Tuning a helical minibinder against a DUF4174 protein

The starting design is a 64-residue minibinder that lays two helices against a DUF4174 domain-containing protein from Phaeodactylibacter luteus. All structures and binding effects described here are predicted by computation, and none has been measured.

Target sequence: MQRKHCHTKATSMKYLLLSACSFLCGVAVWAQPLRAHLWESRPLILAANRADAPTLQGQLAILTQHQGEVTARDLVVYQIFPEYGLSPSGQELTPQQHAGLLKAYGPFSADQLTVVLIGKDGTVKLRQEGLVAHEALWGLIDGMPMRKIEMQREKKRHGAPGQYSGKSEQF

Starting design: MSPAEVDEARRAVQRQFYRKLHKMMVAFEARVERGEASEEDEAEFDREIDRELDAMEAEKEAIV

Folding the sequences together gives this model.
């Protein structure tokens, strides 16, 4: 009845599910643009009214000046404006991605920079109006239990000469 | 596998490790808050984390 014929139909449904997978993937991708960062990166959302806002540009300049420290902490920067947003690579977000971030983390100030830091566990670790000094950002991240393990792992891999069994293959 | 496929597979192992680590840390922190973790339990937890770090690196290294 359904059992052995369902095996054949399940194979056919597998190919149909590949065709319909874009439907299900569309829902998942739309809802969770930050899902790809889970357990890998720390999203930093910079929300402003305009791309040329002085505080936004000041915050971006700070991050550029400290790119090594940004990279070491797996920070990835999103910029969010009322009508569009930019990914860490500088590409414009899809309308669905932009709307999803506004829904998840908005509303944002109409006249101030909003800074939101999201941990590798996907939870908000900081939400602040106005520019965040890099020392404050590093201090917050470096105090996180998972960041402490990352730093322990890095020392283990890069170990000082004669200190640990780590290898010189770090980077 | 191609170099790009090896890199992605290694990153996947690393993501799985950090997810597991998070669960371990949450569970242990709850024990500490309940007063159910001695200094020896904390030392054993640190050793467990170190073993899991080693296991994760070994799993990544096995991917070629």
């Amino acid at each position: 009845m359904q059992r052995k014929h369902c095996h054949t139909k399940a194979t056919s449904m597998k190919y149909l599910l590949l065709s319909a997978c874009s439907f299900l993937c569309g829902v998942a991708v739309w809802a969770q643009p930050l899902r790809a960062h889970l357990w890998e990166s720390r999203p930093l959302i910079l929300a402003a009214n305009r791309a040329d806002a002085p505080t936004l540009q000041g915050q971006l300049a700070i991050l550029t000046q400290h790119q090594g420290e940004v990279t070491a902490r797996d920070l990835v920067v999103y910029q969010i404006f009322p009508e569009y947003g930019l990914s860490p690579s500088g590409q414009e977000l899809t309308p669905q991605q932009h709307a999803g971030l506004l829904k998840a983390y908005g509303p944002f100030s109409a006249d101030q920079l909003t800074v939101v830091l999201i941990g590798k566990d996907g939870t908000v670790k900081l939400r602040q109006e106005g520019l965040v000094a890099h020392e404050a950002l590093w201090g917050l991240i470096d105090g996180m239990p998972m960041r402490k393990i990352e730093m322990q792992r890095e020392k283990k891999r890069h170990g000082a000469p004669g200190q640990y069994s780590g290898k010189s293959e770090q980077f | 596998m191609s170099p790009a496929e090896v890199d992605e597979a290694r990153r996947a192992v690393q993501r799985q490790f950090y997810r597991k680590l998070h669960k371990m840390m949450v569970a242990f922190e709850a024990r500490v808050e309940r007063g159910e973790a001695s200094e020896e339990d904390e030392a054993e937890f640190d050793r467990e984390i170190d073993r899991e770090l080693d296991a994760m690196e070994a799993e990544k290294e096995a991917i070629v």

The binder's first helix reaches a target loop, with Arg11 and Arg15 forming salt bridges to Glu40 and several side chains resting on Trp39. It also touches a helical stretch of the target running from Pro145 to Lys156. The second helix meets that same stretch, where the binder's Asp50, Asp54 and Glu57 pair with the target's basic residues Lys156 and Arg153. Each step mutates the working design, meaning the best one so far.

What does Arg15Trp + Met25Gln + Leu53Tyr do? It outperforms the starting design in silico and becomes the working design. Trp15 gives up the salt bridge to the target's Glu40, but stays on Trp39 and hydrogen bonds to the backbone of Leu38. Gln25 touches the target's Ile149 as well as Pro145, while Tyr53 leaves Ile149 and keeps Arg153. With three mutations and a different pose, no one contact can take the credit.

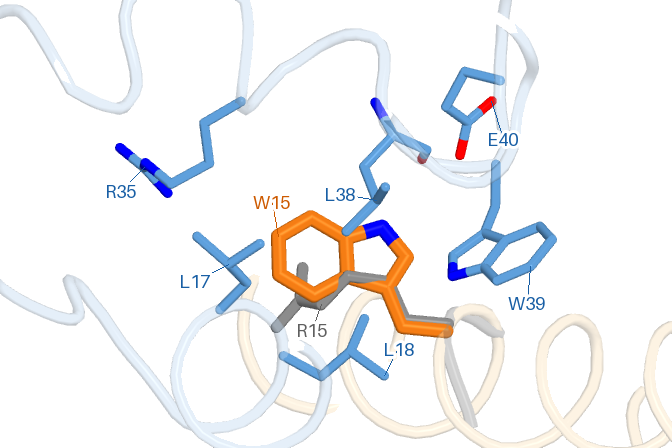
Arg15Trp near the target's Leu38, Trp39 and Glu40, with the old binder laid onto the new pose, the old side chain gray, the new one orange and target residues blue. Only one of the repeated predictions is pictured each time, with dashes for its possible hydrogen bonds; the text follows the consensus of the predictions, so the two can differ.

How does Leu21Met + Tyr53Leu fare? It scores far above the working design, and both mutations are kept. The restored Leu53 lies against the target's Gln152, Arg153 and Lys156, where tyrosine meets only Arg153. Met21 keeps the target's Ile149 but leaves Met146. As the binder shifts, its Gln14 and Tyr18 gain hydrogen bonds to Arg153 and its His22 reaches Asp121, at the cost of some packing on the target's Trp39, Pro145 and Lys148. The pair may let both helices settle better around Arg153.

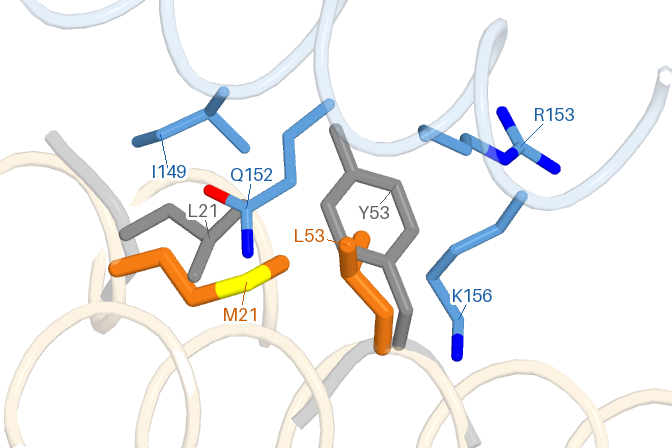
Tyr53Leu and Leu21Met by the target's Ile149, Gln152, Arg153 and Lys156, with the old binder laid onto the new pose.

What follows from Trp15Arg + Arg19Lys + Asp46Ser? The predicted effect is positive, and all three carry forward. Arg15 recovers its salt bridge to the target's Glu40 while still lying on Trp39, and Lys19 rests on that ring as arginine does. Ser46 keeps a backbone hydrogen bond with the target's Gln152 and adds another hydrogen bond to it. Either added polar contact could explain the gain.

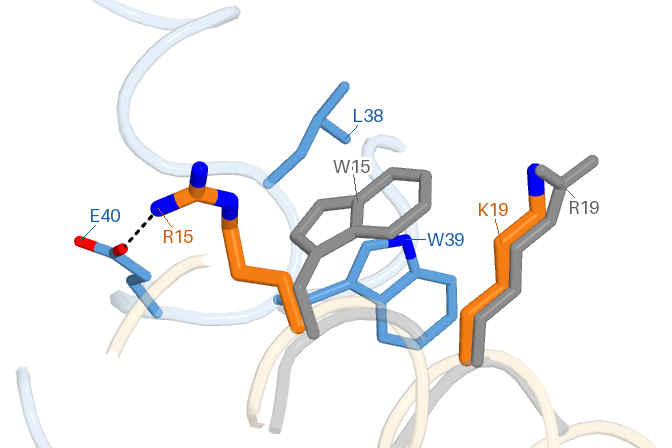
Trp15Arg and Arg19Lys beside the target's Leu38, Trp39 and Glu40.

How does Met21Ala + Gln25Phe + Glu48Ile compare? It underperforms in silico and is dropped. Ala21 still touches the target's Ile149, Phe25 adds Lys148 to its contacts with Pro145 and Ile149, and position 48 has no lasting target contact either way. Other binder residues gain packing too, so the contacts do not readily explain the loss.

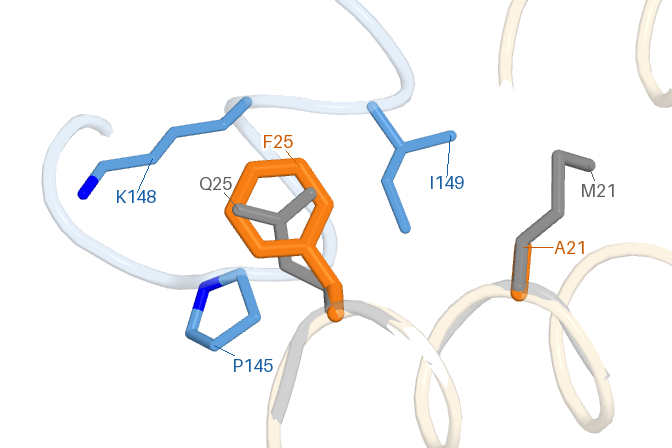
Gln25Phe and Met21Ala by the target's Pro145, Lys148 and Ile149, with the old binder laid onto the new pose.

What happens with Tyr18Val + Ser46Thr + Asp50Gln? The variant scores far below the working design and is discarded. It cannot be placed reliably on the target, so only the old contacts offer clues. Tyr18 rests on the target's Met146 and hydrogen bonds to Arg153, a bond valine's side chain cannot make. The other two mutations alter residues that hydrogen bond to the target's Gln152.

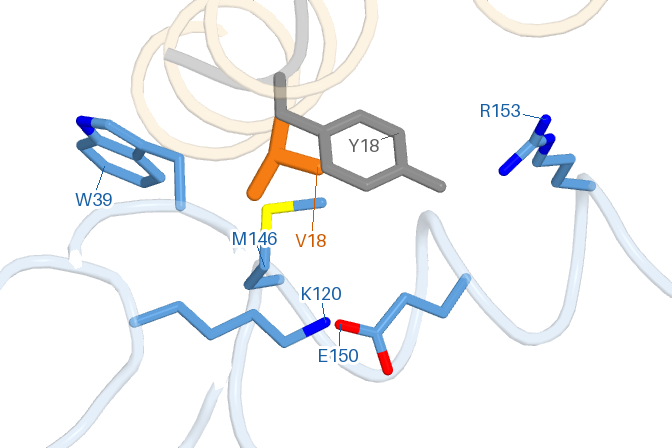
Tyr18Val, overlaid on the earlier pose, near the target's Trp39, Met146, Glu150 and Arg153.

What about Arg11Met + Lys19Glu + Ser46Thr? This set is predicted to destabilize the complex greatly and is not kept. No dependable pose emerges. Methionine cannot replace Arg11's salt bridge to the target's Glu40, and Glu19 would put a negative charge by Trp39, on the same acidic loop. Threonine may also disturb the bonds that Ser46 makes with the target's Gln152.

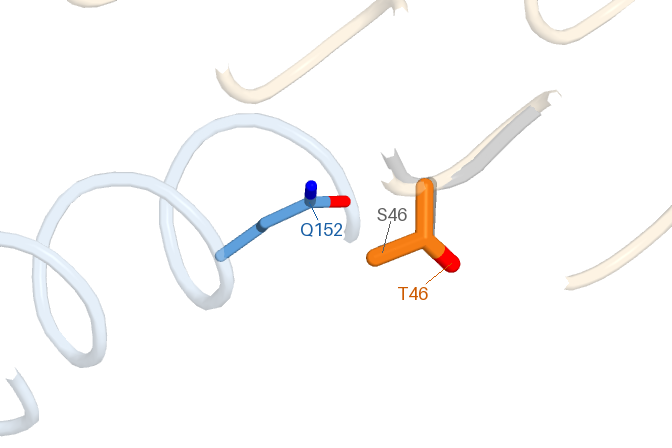
Ser46Thr, overlaid on the earlier pose, beside the target's Gln152.

Where does Gln25Arg + Glu29Lys lead? The predicted effect is strongly negative, so the working design stays. In that design, Gln25 lies on the target's Pro145 and Ile149, and Glu29 forms a salt bridge with Lys148. Two new positive charges near that lysine would plausibly repel it, though the variant's placement is too uncertain to confirm this.

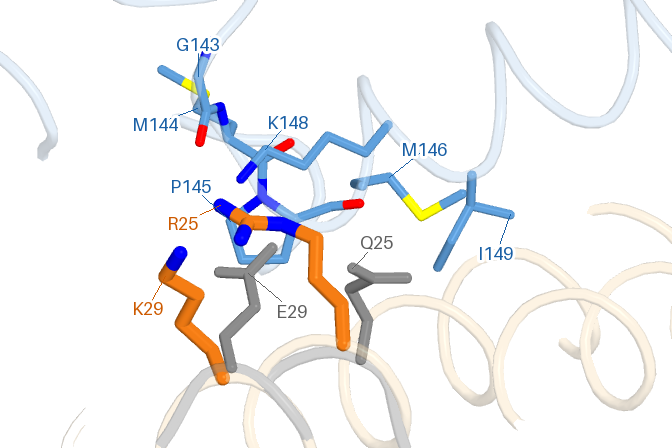
Gln25Arg and Glu29Lys, overlaid on the earlier pose, near the target's Pro145, Lys148 and Ile149.

What is the effect of Arg11Lys + Ser46Asp + Asp50Ser? The variant scores below the working design and is set aside. Lys11 only grazes the target's Glu40, suggesting that the salt bridge needs arginine's reach as well as its charge. Positions 46 and 50 both lose their hydrogen bonds to the target's Gln152. Ser50 bonds to the target's Lys156 instead, which apparently does not compensate.

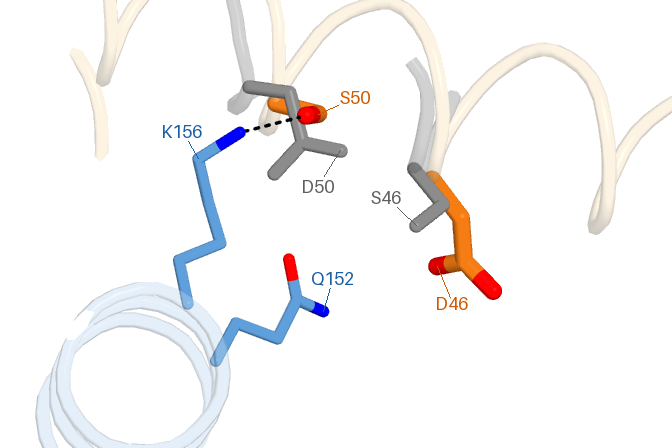
Asp50Ser and Ser46Asp beside the target's Gln152 and Lys156.

How does Ser46Thr + Asp50Ala turn out? It underperforms badly in silico, has no trustworthy pose and is rejected. Alanine cannot make Asp50's hydrogen bond to the target's Gln152, and threonine's extra methyl group may crowd the same spot. Ser46Thr also features in two earlier large losses, which makes it suspect, but it has other mutations alongside it each time.

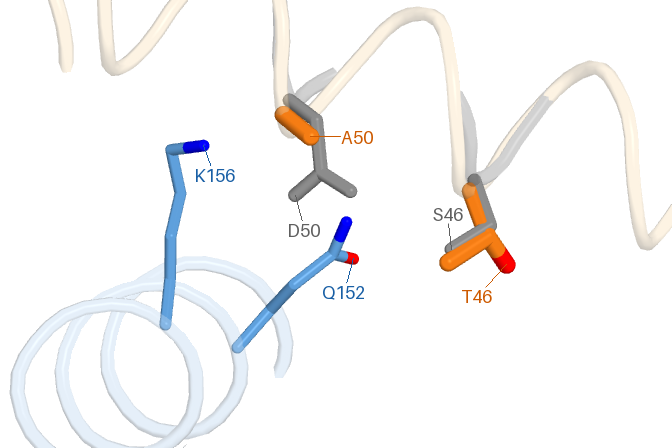
Asp50Ala and Ser46Thr, overlaid on the earlier pose, by the target's Gln152 and Lys156.

What comes of His22Val + Leu53Gly + Glu57Lys? The predicted effect is large and negative, and none is retained. Val22 keeps the target's Trp39 and Met146 but loses Asp121. Gly53 has no side chain to cover the target helix, and Lys57 gives up the salt bridge to Arg153. The binder's Gln14, Tyr18 and Met56 lose their hold on that arginine too, so the collapse of this cluster is a likely cause.

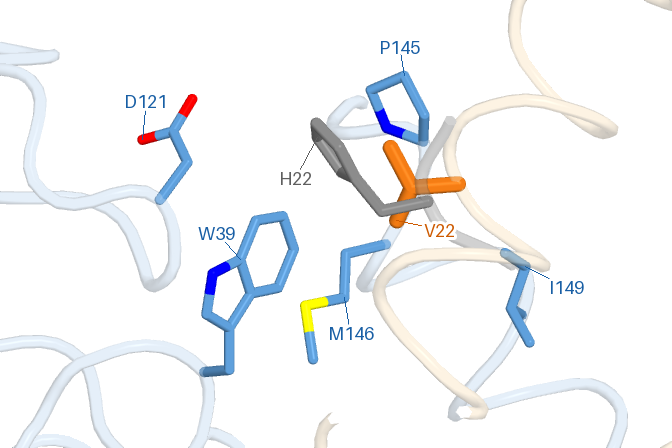
His22Val among the target's Trp39, Asp121, Pro145, Met146 and Ile149.

How does the design respond to His22Phe + Asp50Tyr? The pair is predicted to destabilize the complex severely and is left behind. His22 sits among the target's Trp39, Asp121 and Met146, where a polar ring may suit the aspartate better than phenylalanine does. Tyrosine may be too bulky for Asp50's place by the target's Gln152 and Lys156. Without a reliable pose, both ideas remain tentative.

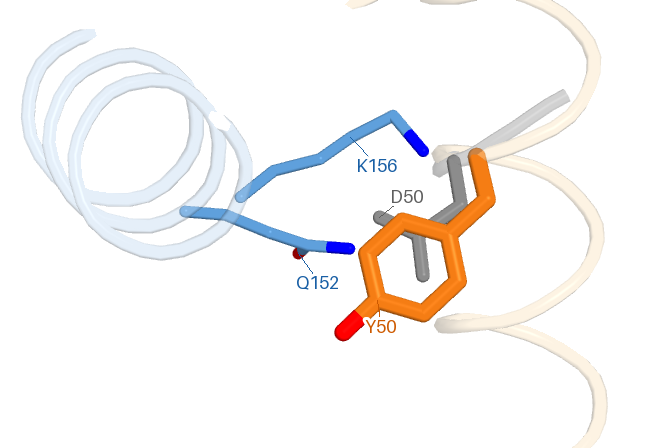
Asp50Tyr, overlaid on the earlier pose, beside the target's Gln152 and Lys156.

And His22Ile + Glu29Tyr? This variant scores far below the working design, which is unchanged. Its position on the target is unresolved. Isoleucine would put a branched hydrocarbon near the target's Asp121, and tyrosine lacks the charge for Glu29's salt bridge to the target's Lys148. Either could be responsible.

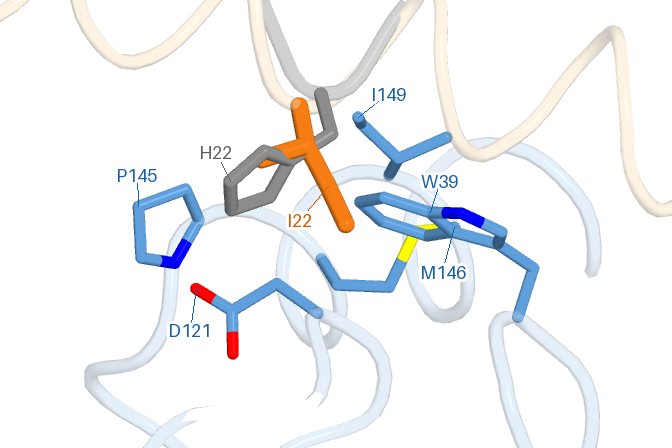
His22Ile, overlaid on the earlier pose, near the target's Trp39, Asp121 and Met146.

What does Arg15Glu + Asp50Gln + Asp54Arg bring? It underperforms by a wide margin in silico and is dropped, with no convincing pose. Two salt bridges have their binder charge reversed: Glu15 would face the target's Glu40, and Arg54 the target's Lys156. Repulsion on both helices is a reasonable explanation, and the longer Gln50 may also fit poorly against the target's Gln152.

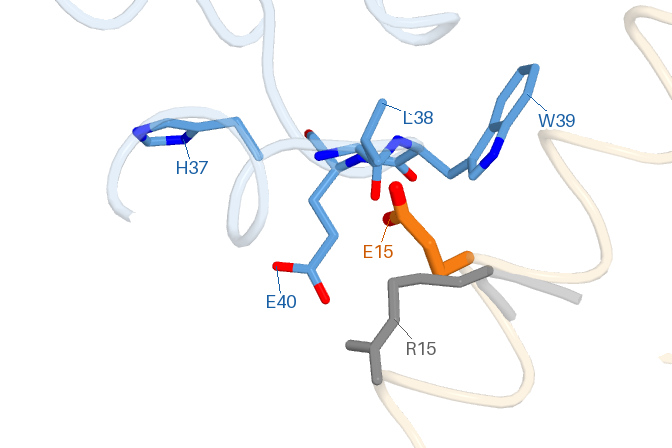
Arg15Glu, overlaid on the earlier pose, by the target's Leu38, Trp39 and Glu40.

Where does Lys19Arg + Phe45His + Asp50Asn land? It scores about level with the working design and does not replace it. Arg19 still lies on the target's Trp39, and position 45 makes no steady target contact. Asn50 preserves both the hydrogen bond to the target's Gln152 and the packing against Lys156, suggesting that size and hydrogen bonding matter more than charge at this position.

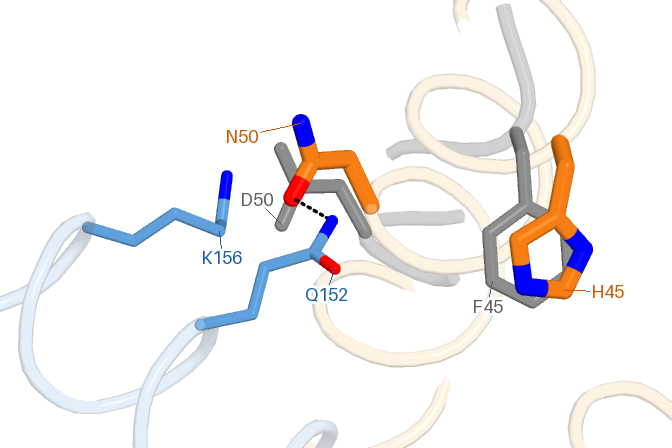
Asp50Asn and Phe45His, shown with the target's Gln152 and Lys156.

What results from Arg15His + Met21Trp? The predicted effect is sharply negative, and neither is kept. His15 stays on the target's Trp39 but loses the salt bridge to Glu40, while Trp21 spreads over Met146 as well as Ile149. The binder shifts, and its Gln14 and Tyr18 lose their hydrogen bonds to Arg153, although its Asp50 gains a salt bridge there. Since the first step improves despite losing Arg15, displacement by the bulky Trp21 may be part of the cause.

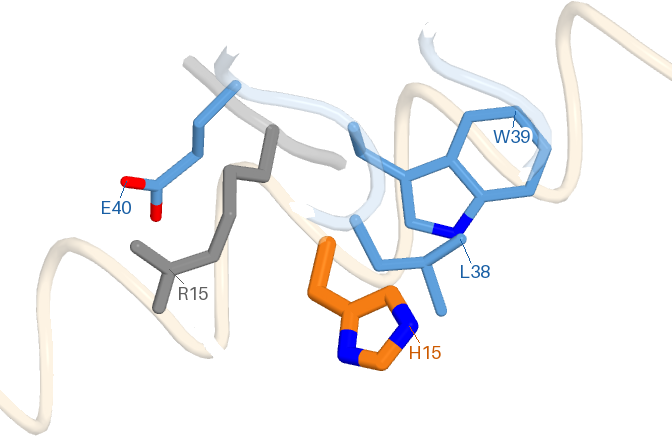
Arg15His beside the target's Leu38, Trp39 and Glu40.

How does Met21Val + Gln25Met + Lys60Glu perform? It scores far below the working design and is discarded. Val21 and Met25 keep the same target partners, and Glu60 turns a like-charge encounter with the target's Arg153 into a salt bridge. However, the binder's Gln14 loses its hydrogen bond to Arg153, and its Ser46 loses its bonds to Gln152. Those losses may outweigh the new charge pair.

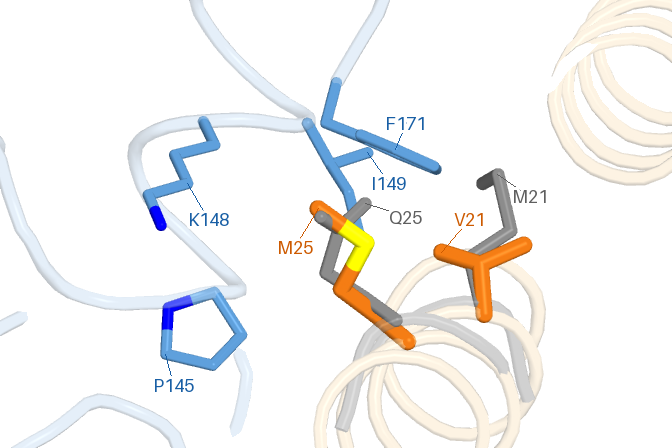
Gln25Met and Met21Val near the target's Pro145, Lys148 and Ile149.

What happens with Gln14Gly + Arg15Glu + Glu29His? The set is predicted to destabilize the complex heavily and is not adopted. It removes the side chains that bond to the target's Arg153, Glu40 and Lys148, respectively, and glycine also tends to weaken a helix. These changes probably add up, though there is no reliable pose to inspect.

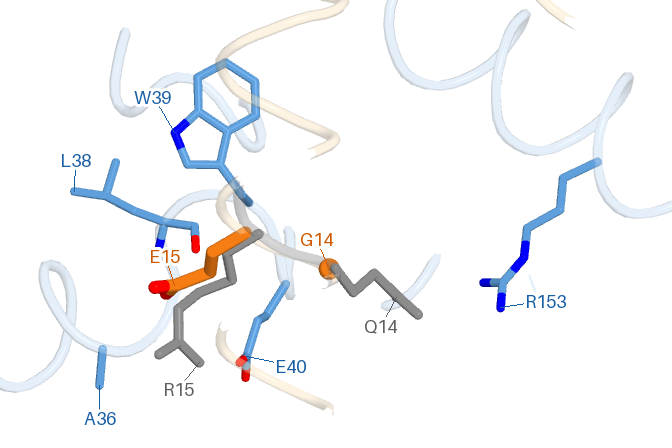
Arg15Glu and Gln14Gly, overlaid on the earlier pose, near the target's Trp39, Glu40 and Arg153.

What does Ser46Asp + Ala55Leu + Lys60Arg do? It underperforms in silico, and the working design stands. Asp46 keeps the backbone hydrogen bond with the target's Gln152 but loses the additional bond that serine makes. Leu55 has no lasting target contact, and Arg60 leaves a positive charge near the target's Arg153. Position 46 is the likeliest cause, in line with the earlier swaps between serine and aspartate, though none isolates it.

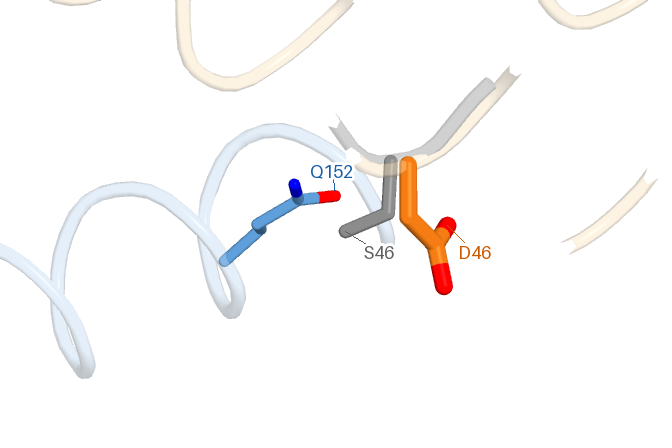
Ser46Asp beside the target's Gln152.

The best design overall comes from the third step. It scores far above the start, has a confidently predicted interface, and carries the net mutations Arg19Lys + Leu21Met + Met25Gln + Asp46Ser.

Final design: MSPAEVDEARRAVQRQFYKKMHKMQVAFEARVERGEASEEDEAEFSREIDRELDAMEAEKEAIV

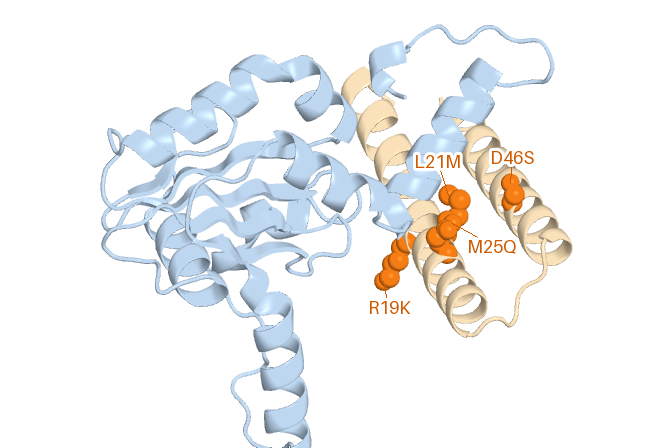
The whole final complex, with the target pale blue, the binder pale orange and side chains that differ from the start as orange spheres.

At the target's Trp39 and Glu40 loop, the predictions favor long, positive binder side chains: arginine at 11 and 15, and lysine or arginine at 19. His22 appears well suited to the mixed surface of the target's Trp39, Asp121 and Met146. Over the target's Pro145 and Ile149, the favored design uses the flexible, unbranched Met21 and Gln25.

Along the polar part of the target helix, the predictions favor acids at binder positions 29, 54 and 57, facing Lys148, Lys156 and Arg153. They also favor surrounding Arg153 with hydrogen bonds from the binder's Gln14 and Tyr18 and packing from its Leu53 and Met56. The target's Gln152 is best served by small polar partners, serine at 46 and aspartate or asparagine at 50.

The predictions disfavor reversing the charges in those salt bridges, placing glycine at the interface, making binder position 22 hydrophobic, and putting threonine or aspartate at 46. Variants with alanine, valine or tryptophan at 21 also score lower. Because every step combines mutations, these preferences are inferred from patterns. One that recurs is that added packing or a new salt bridge does not ensure a predicted gain when the hydrogen bonds to the target's Gln152 or Arg153 are lost.